Designing a nanobody against a STAS domain protein

The surface this nanobody covers, on a STAS domain protein from Methanoregulaceae, is formed by two helical stretches and the loops beside them. It presents leucine, isoleucine, alanine and phenylalanine side chains, along with glutamates, arginines and a loop tyrosine. Every structure and binding outcome described here is computed rather than measured.

Target sequence: MELQCENRGEIRVVRVSGRIDSSNADEFSRDIRRVITGGSRQLLLDFAGVPYINSAGLRAVLVAAKSLKMPGDRCVICGLSPEVKEIFELAGFMNILRTYPSVDDAITHW

Starting nanobody sequence: QVKLEESGGGSVQTGGSLRLTCAASGRTSNIAIMGWFRQAPGKEREFVSGIILEFGYTGYADSVKGRFTISRDNAKNTVDLQMNSLKPEDTAIYYCAARESLYTPYRPTYRSYWGQGTQVTVSS

A model of the two together, with the target as the first chain:
């Protein structure tokens, strides 16, 4: 699992590649926390490269969303594969997170 | 290898309550999430509620928040949906769903399991 970060204006785009499982979920959570504590309050997680996520990975996403709940904060996800989208749906994440098909779609509707 | 059985459906008047139970059997150790969807005649299936089994996070559709409560019983491998303050628009077939979180090199995708559904009818 690999993270690549870039900025689109004020939006910090974090591109995630690879599966998120028990071997790397703590590292994933820690890396996301560093982005947020580093001052990025407009966060876009691009999951286009994520074919699989387990419960520990879902917890990391939930923690990130909760950390960005202040007025003016935003945590958005894009690029969910159909299979990962179904797990987000059953977990109820679609009711607490905005999701878009792609980075460009998310930025257009920011 | 996972079987889901729903129970507790039935007919009730507006304002009434029902409790649905989903019992999971078989190779349940890899089930990560369980929850409920519903489908009314002529409508799309919609998410109702879910629970992440490992740490107990619960999610709800906006239409049921404050009225429905999902819970789990780890000893019985069951997930319950307590439905209070029922309305005619809650009338639907309620399906239990489960998502497996197993990943292997030759089967890298999730598996989904569905129950047969249980009818809930709420009369005026």
């Amino acid at each position: 699992m690999e993270l690549q970060c870039e900025n689109r204006g004020e939006i910090r785009v974090v591109r995630v590649s690879g599966r998120i499982d028990s071997s790397n979920a703590d590292e994933f959570s820690r890396d996301i926390r560093r982005v947020i504590t580093g001052g990025s309050r407009q966060l876009l997680l691009d999951f286009a490269g994520v074919p699989y996520i387990n419960s520990a990975g879902l917890r990391a996403v939930l923690v990130a969303a909760k950390s960005l709940k202040m007025p003016g904060d935003r945590c958005v996800i894009c690029g969910l594969s159909p299979e990962v989208k179904e797990i987000f749906e059953l977990a109820g994440f679609m009711n607490i997170l905005r999701t878009y098909p792609s980075v460009d779609d998310a930025i257009t509707h920011w | 290898q996972v079987k889901l059985e729903e129970s507790g459906g039935g007919s009730v008047q507006t304002g009434g309550s029902l409790r649905l139970t989903c019992a999971a059997s078989g190779r349940t150790s890899n089930i990560a999430i369980m929850g409920w969807f519903r489908q009314a005649p002529g409508k799309e299936r919609e998410f109702v509620s879910g629970i992440i089994l490992e740490f107990g996070y619960t999610g709800y559709a906006d239409s049921v928040k404050g009225r429905f409560t999902i819970s789990r019983d780890n000893a019985k491998n069951t997930v319950d949906l307590q439905m209070n303050s029922l309305k005619p628009e809650d009338t639907a077939i309620y399906y239990c769903a489960a998502r497996e979180s197993l990943y292997t090199p030759y089967r890298p995708t999730y598996r989904s399991y569905w129950g047969q559904g249980t009818q809930v009818t709420v009369s005026s």

Residues are numbered sequentially along each chain, not by an antibody scheme. At the outset, binder Ile33 in CDR1, framework residues Phe37 and Phe47, and CDR3 residues Ala97 and Arg99 gather around target Leu90. CDR2 lies against target Ser55, Leu58, Arg59, Leu62, Ala91 and Phe93, while CDR3 also reaches target Arg19, Tyr52, Glu86 and Ile87. Each variant is compared with the parent sequence, meaning the best design so far, and only an improvement is carried forward.

Y106D, in CDR3, leaves predicted binding about the same, and the parent sequence stands. Neither the tyrosine nor the aspartate keeps a steady contact with the target, which probably explains why an aromatic ring can give way to a negative charge with so little effect.

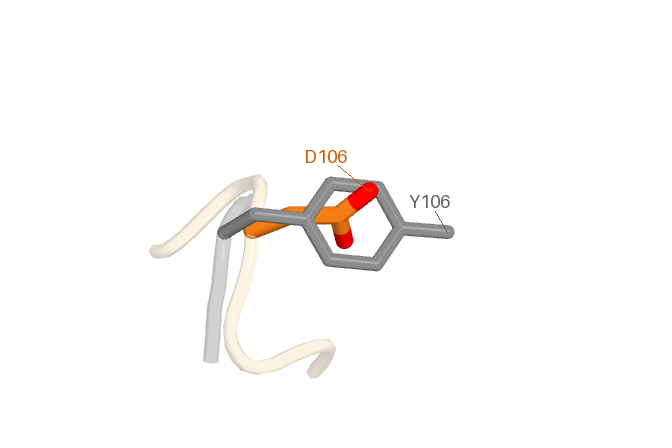
Y106D, with no target residue near enough to draw; close-ups show the old side chain in gray, the new one in orange and target residues in blue. These views use one predicted model apiece and draw its polar contacts as dashes; only those that persist from model to model count as bonds in the text.

P108F, also in CDR3, gives a poorer predicted binder. The proline only grazes target Tyr52, whereas the phenylalanine rests against it, and binder Ser101 gains a hydrogen bond to the same tyrosine. These added contacts do not explain the decline. Proline restricts the backbone, so its contribution may lie in shaping the loop.

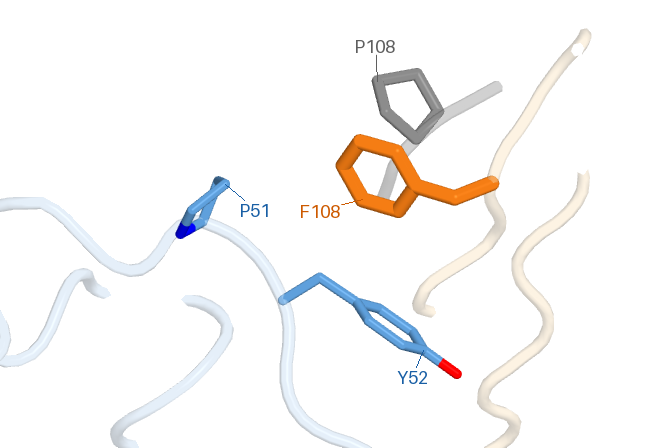
P108F beside target Pro51 and Tyr52.

R107G yields a better predicted binder and becomes the parent sequence. Neither residue at this CDR3 position engages the target steadily, but its neighbors change: binder Ser101 gains a hydrogen bond to the backbone of target Ile53, and binder Tyr110 to that of target Pro51. Binder Arg99 meanwhile loses its bond to the backbone of target Glu83. Glycine's conformational freedom may let the loop settle more favorably against the target.

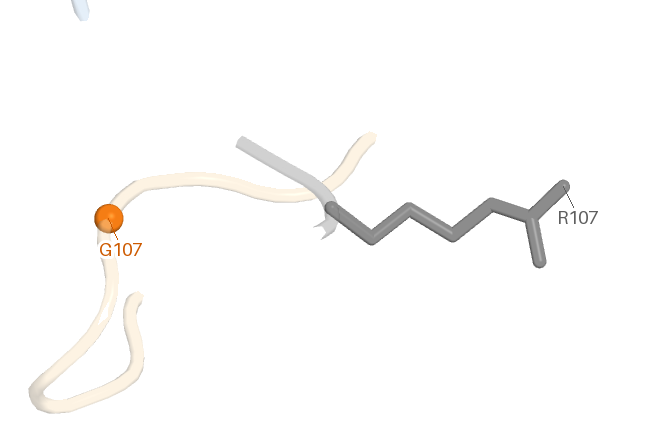
R107G, with the old binder laid onto the new pose and no target residue within drawing range.

With G50A+Y110Q, the nanobody is a far poorer predicted binder. In the parent sequence, Gly50 of CDR2 brushes target Leu90, while Tyr110 of CDR3 lies against target Tyr52, Glu83 and Ile87 and hydrogen bonds to the Pro51 backbone. The variant cannot be placed reliably on the target. Loss of the broad aromatic ring is a plausible cause, but so is crowding by the new methyl group.

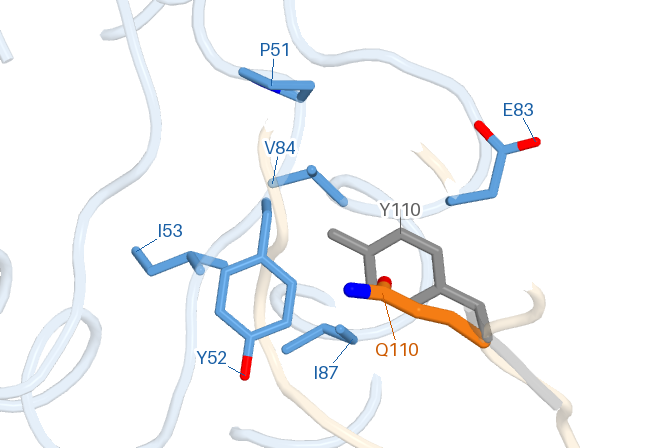
Y110Q laid onto the earlier design's pose, near target Pro51, Tyr52, Glu83 and Ile87.

I33V, in CDR1, makes a better predicted binder and is carried forward. Isoleucine touches target Leu58, Ile87, Leu90 and Ala91; valine, one carbon smaller, retains only Leu90 and Ala91. Binder Arg99 now reaches target Ile87, and binder Tyr110 adds a hydrogen bond to the backbone of target Tyr52. Trimming the side chain while keeping it branched and nonpolar may give nearby residues room to fit.

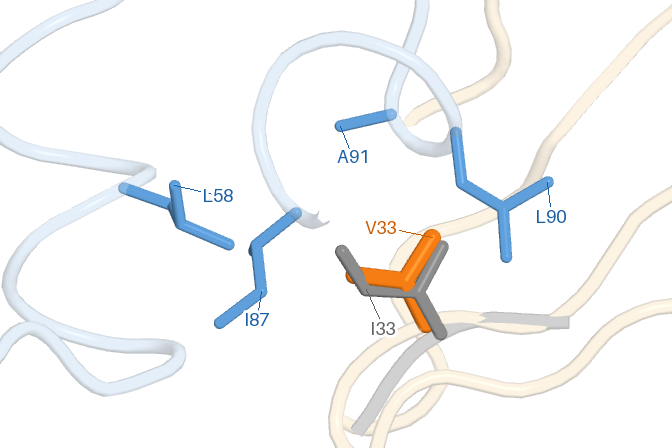
I33V among target Leu58, Ile87, Leu90 and Ala91.

The CDR2 substitution E54D produces a comparable predicted binder and is not retained. Both acidic residues sit against target Ser55, and the shorter aspartate also hydrogen bonds to it. Such a bond may bring little net gain because it replaces bonds to water.

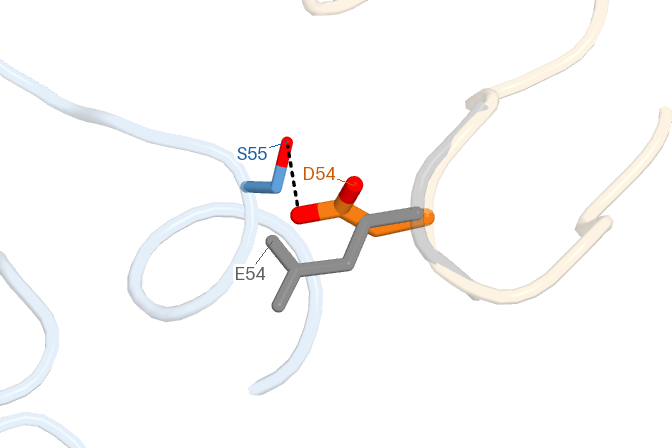
E54D next to target Ser55.

Y106D, now made in the parent sequence carrying I33V+R107G, is again neither a better nor a poorer predicted binder, so Tyr106 stays. As before, neither side chain has a lasting contact with the target, suggesting that this position contributes little to recognition.

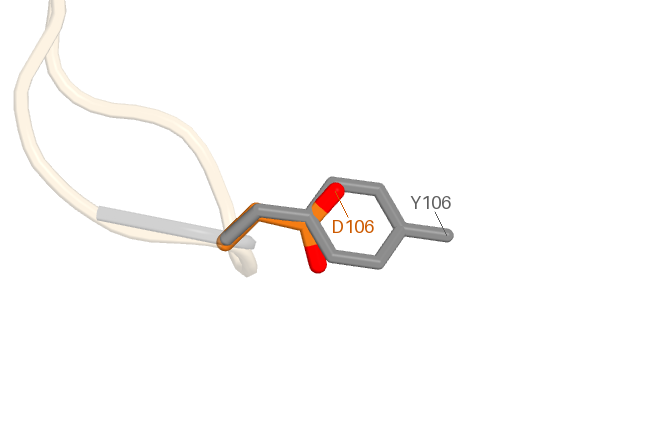
Y106D, with no target residue close enough to be shown.

S112E, in CDR3, results in a poorer predicted binder. The serine hydroxyl hydrogen bonds to target Glu86, whereas glutamate brings its own negative charge close to that carboxylate. Exchanging a hydrogen bond for electrostatic repulsion is the likely cost.

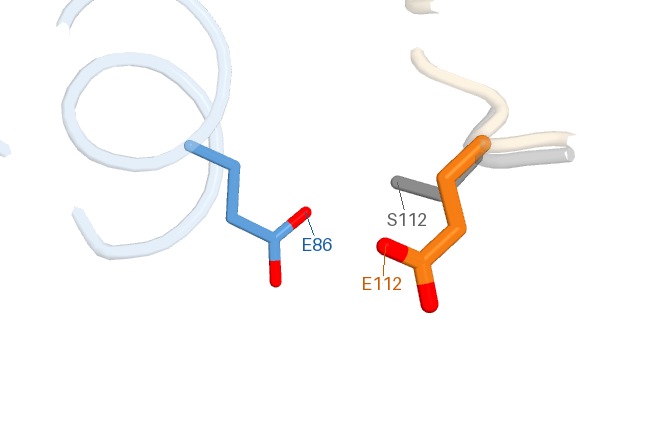
S112E beside target Glu86.

G35N+I51F is a far poorer predicted binder. Gly35 in CDR1 and Ile51 in CDR2 each make only glancing contact with target Leu90, and once both are enlarged, no dependable binding arrangement emerges. Light contact need not mean spare room: either substitution could crowd the interface or disturb the nanobody's own packing, and this pair does not distinguish them.

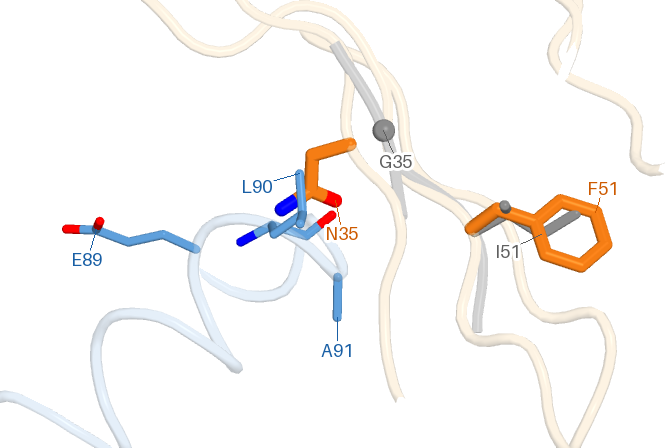
G35N+I51F laid onto the earlier design's pose, with target Glu89, Leu90 and Ala91.

The pair G35P+G59E gives a far poorer predicted binder. The original glycines only skim the target, whereas Pro35 presses on target Leu90 and Glu59, in CDR2, on target Gly92. Elsewhere, binder Phe47 trades target Glu89 and Leu90 for Ala91, and binder Ala97 also loses Leu90. Binder Arg99 gains a salt bridge to target Glu83 and a hydrogen bond to its backbone, but these apparently cannot offset the disrupted packing around Leu90. Either substitution may be responsible.

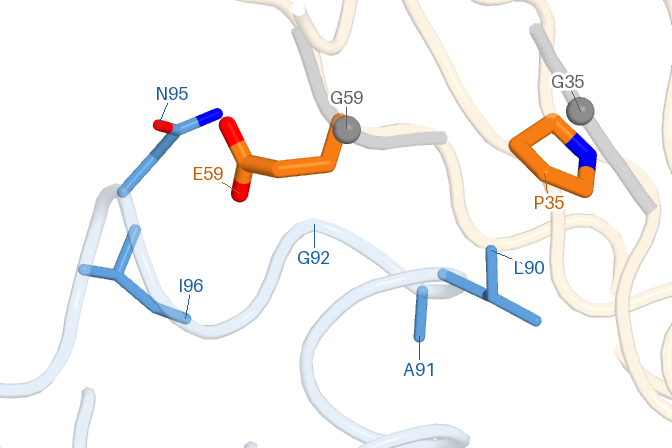
G35P+G59E with target Leu90, Ala91, Gly92, Asn95 and Ile96.

G35V alone makes the nanobody a far poorer predicted binder. Glycine lies at the very edge of contact with target Leu90, and with valine the complex has no reliable pose. This variant isolates position 35, and together with the asparagine and proline variants it suggests that the absence of a side chain leaves a hollow for the target leucine.

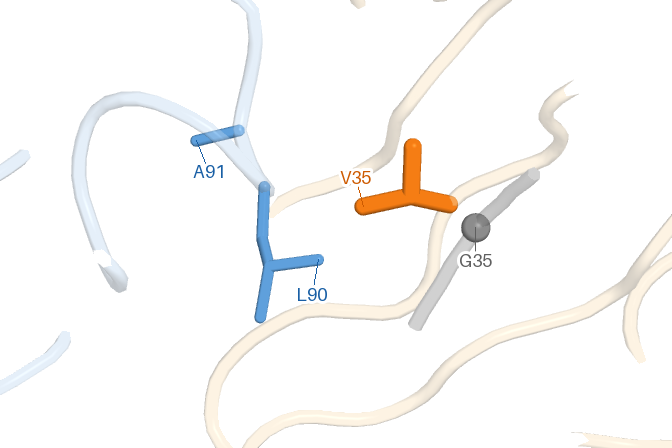
G35V near target Leu90 and Ala91.

I52S, in CDR2, produces a far poorer predicted binder. Isoleucine covers a hydrophobic patch made of target Leu58, Ala91 and Phe93, while the serine variant finds no convincing placement. A small polar side chain probably can neither fill that space nor shield the patch from water.

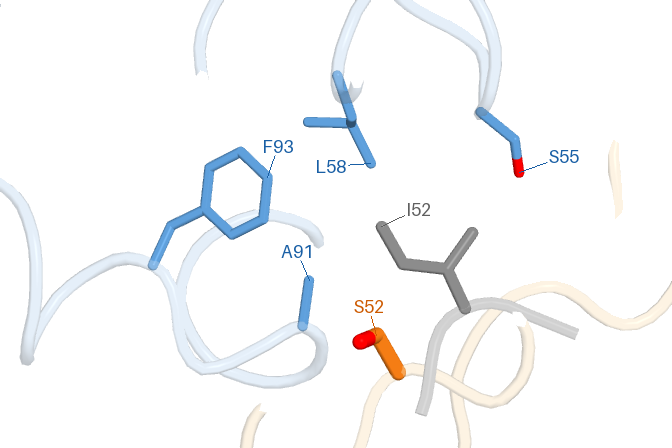
I52S with target Ser55, Leu58, Ala91 and Phe93.

Combining substitutions in CDR2 and CDR3, F55E+A98F is a far poorer predicted binder. Binder Phe55 originally lies along target Ser55, Ala56 and Arg59, and binder Ala98 scarcely meets target Leu90. The variant's pose is too uncertain to assign contacts, so nothing supports a salt bridge between the new glutamate and target Arg59. The cause could be the ring removed at 55, the bulk added at 98, or both.

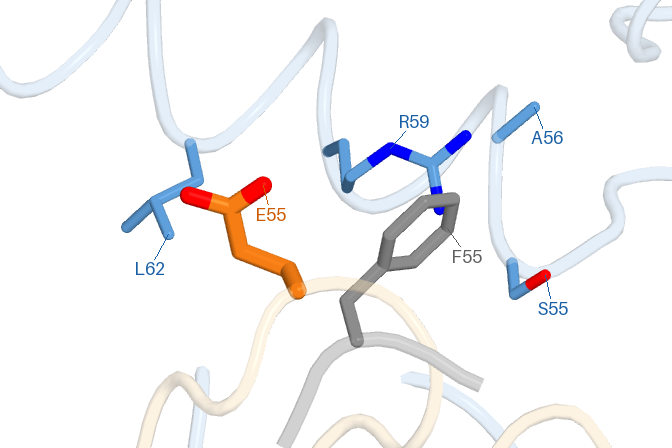
F55E alongside target Ser55, Ala56, Arg59 and Leu62.

L102I+Y110K, both in CDR3, yields a far poorer predicted binder. Ile102 meets target Tyr52 more fully than leucine does, but Lys110 holds no steady contact, giving up the tyrosine's backbone hydrogen bonds and its packing with target Tyr52, Glu83 and Ile87. Binder Pro108 leaves target Pro51 and Tyr52, and binder Ser101 loses its bond to target Ile53. New contacts with target Asn54, Glu83 and Asn95 do not appear to compensate. Both variants lacking Tyr110 fare badly, which suggests that it anchors the loop, although neither isolates it.

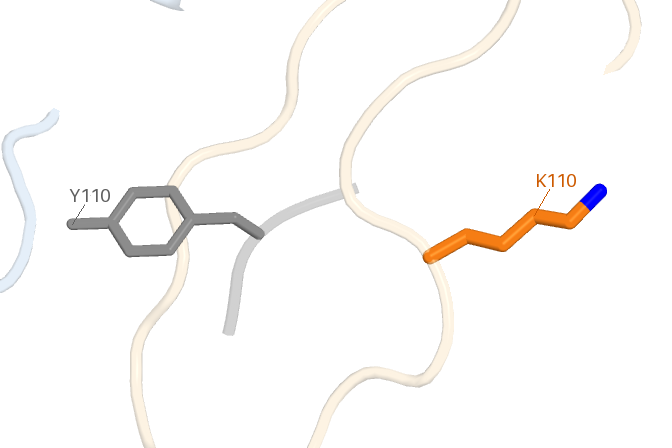
Y110K, with the old binder laid onto the new pose and no target residue near enough to draw.

With A32L+Y103W, the nanobody is a better predicted binder, and both substitutions join the parent sequence. In CDR1, Ala32 hardly reaches target Ser55, whereas the longer leucine nestles against target Asn54 and Ile87. In CDR3, tryptophan keeps the tyrosine's partners, target Arg19 and Tyr52, and offers them a larger ring. Binder Tyr110 ceases to pack with target Tyr52. Greater burial of nonpolar surface may explain the gain, but the credit cannot be divided between the substitutions.

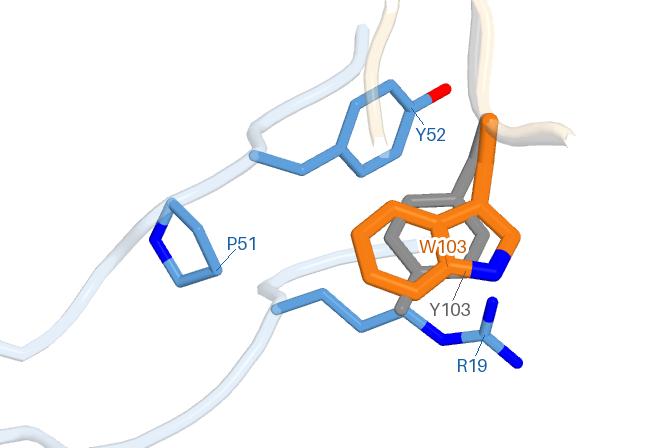
Y103W with target Arg19, Pro51 and Tyr52.

I52Q leads to a poorer predicted binder. Glutamine keeps the isoleucine's contact with target Leu58 but loses Ala91 and Phe93, and binder Tyr57 also comes away from Phe93. Binder Leu32, Phe47 and Tyr57 pick up target Leu58, Asn95 and Arg59, respectively, without making up the difference. As with serine, a polar side chain seems ill suited to this hydrophobic patch.

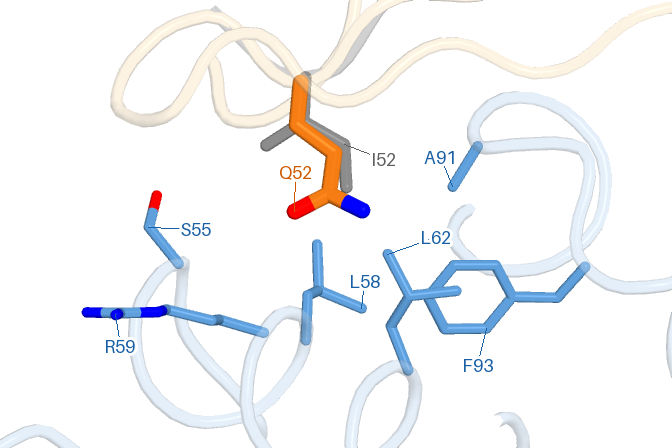
I52Q near target Leu58, Leu62, Ala91 and Phe93.

Y57R+L102I is a poorer predicted binder. In CDR2, Tyr57 spans target Leu62 and Phe93, while arginine retains only Leu62. Binder position 102 just grazes target Tyr52 with either side chain, and binder Ser101 loses its hydrogen bond to the backbone of target Ile53. Weaker coverage of Phe93 may matter, but the Ser101 bond disappears in both variants containing L102I, so that substitution cannot be assumed harmless.

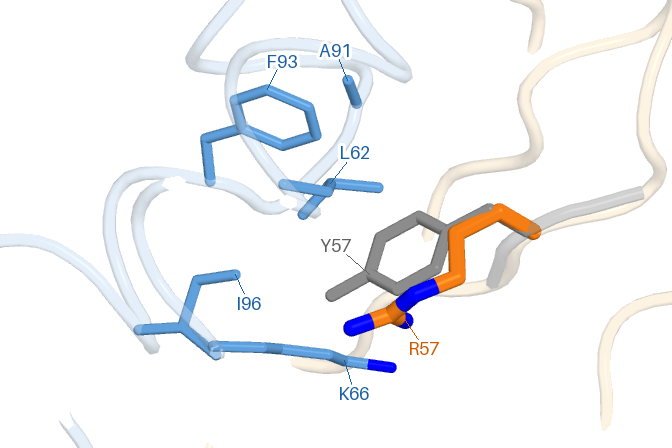
Y57R near target Leu62, Lys66, Phe93 and Ile96.

The best design overall carries A32L+I33V+Y103W+R107G. It is a far better predicted binder than the starting nanobody, and its interface is modelled with confidence.

Final nanobody sequence: QVKLEESGGGSVQTGGSLRLTCAASGRTSNILVMGWFRQAPGKEREFVSGIILEFGYTGYADSVKGRFTISRDNAKNTVDLQMNSLKPEDTAIYYCAARESLWTPYGPTYRSYWGQGTQVTVSS

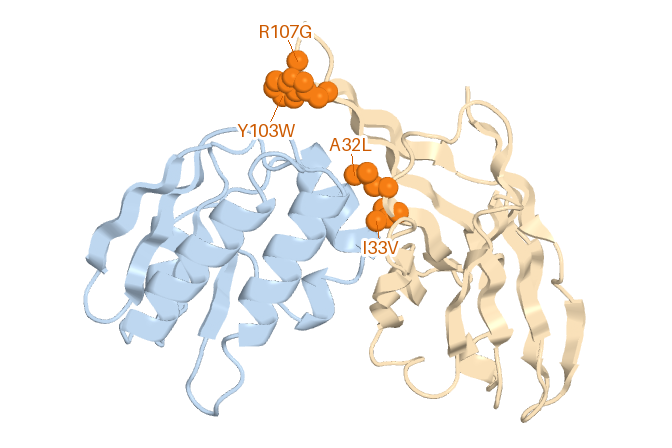
The whole final complex, with the target in pale blue, the binder in pale orange and the side chains that differ from the start as orange spheres.

Against this target, the predictions favor a closely fitted pocket for target Leu90, built from binder Val33, Phe37, Phe47, Ala97 and Arg99, with glycine kept at 35. Valine is preferred to isoleucine at 33. Over target Leu58, Leu62 and Phe93, they favor a hydrophobic CDR2, with the clearest evidence for Ile52 and support from paired substitutions for the aromatic Phe55 and Tyr57. Target Glu86 is best met by a positive charge and a hydrogen bond donor, supplied by binder Arg99 and Ser112.

Along the target loop from Pro51 to Ile53, the favored CDR3 combines hydrogen bonds from Ser101 and Tyr110 to the target backbone with Gly107 and Pro108. Binder Leu32 and Trp103, taken together, improve predicted binding with larger nonpolar side chains, while positions 54 and 106 accept aspartate without benefit. The predictions argue against adding a side chain at binder position 35, making 52 polar, placing phenylalanine at 108 or a negative charge at 112 and, less certainly, removing the aromatic rings at 55, 57 and 110.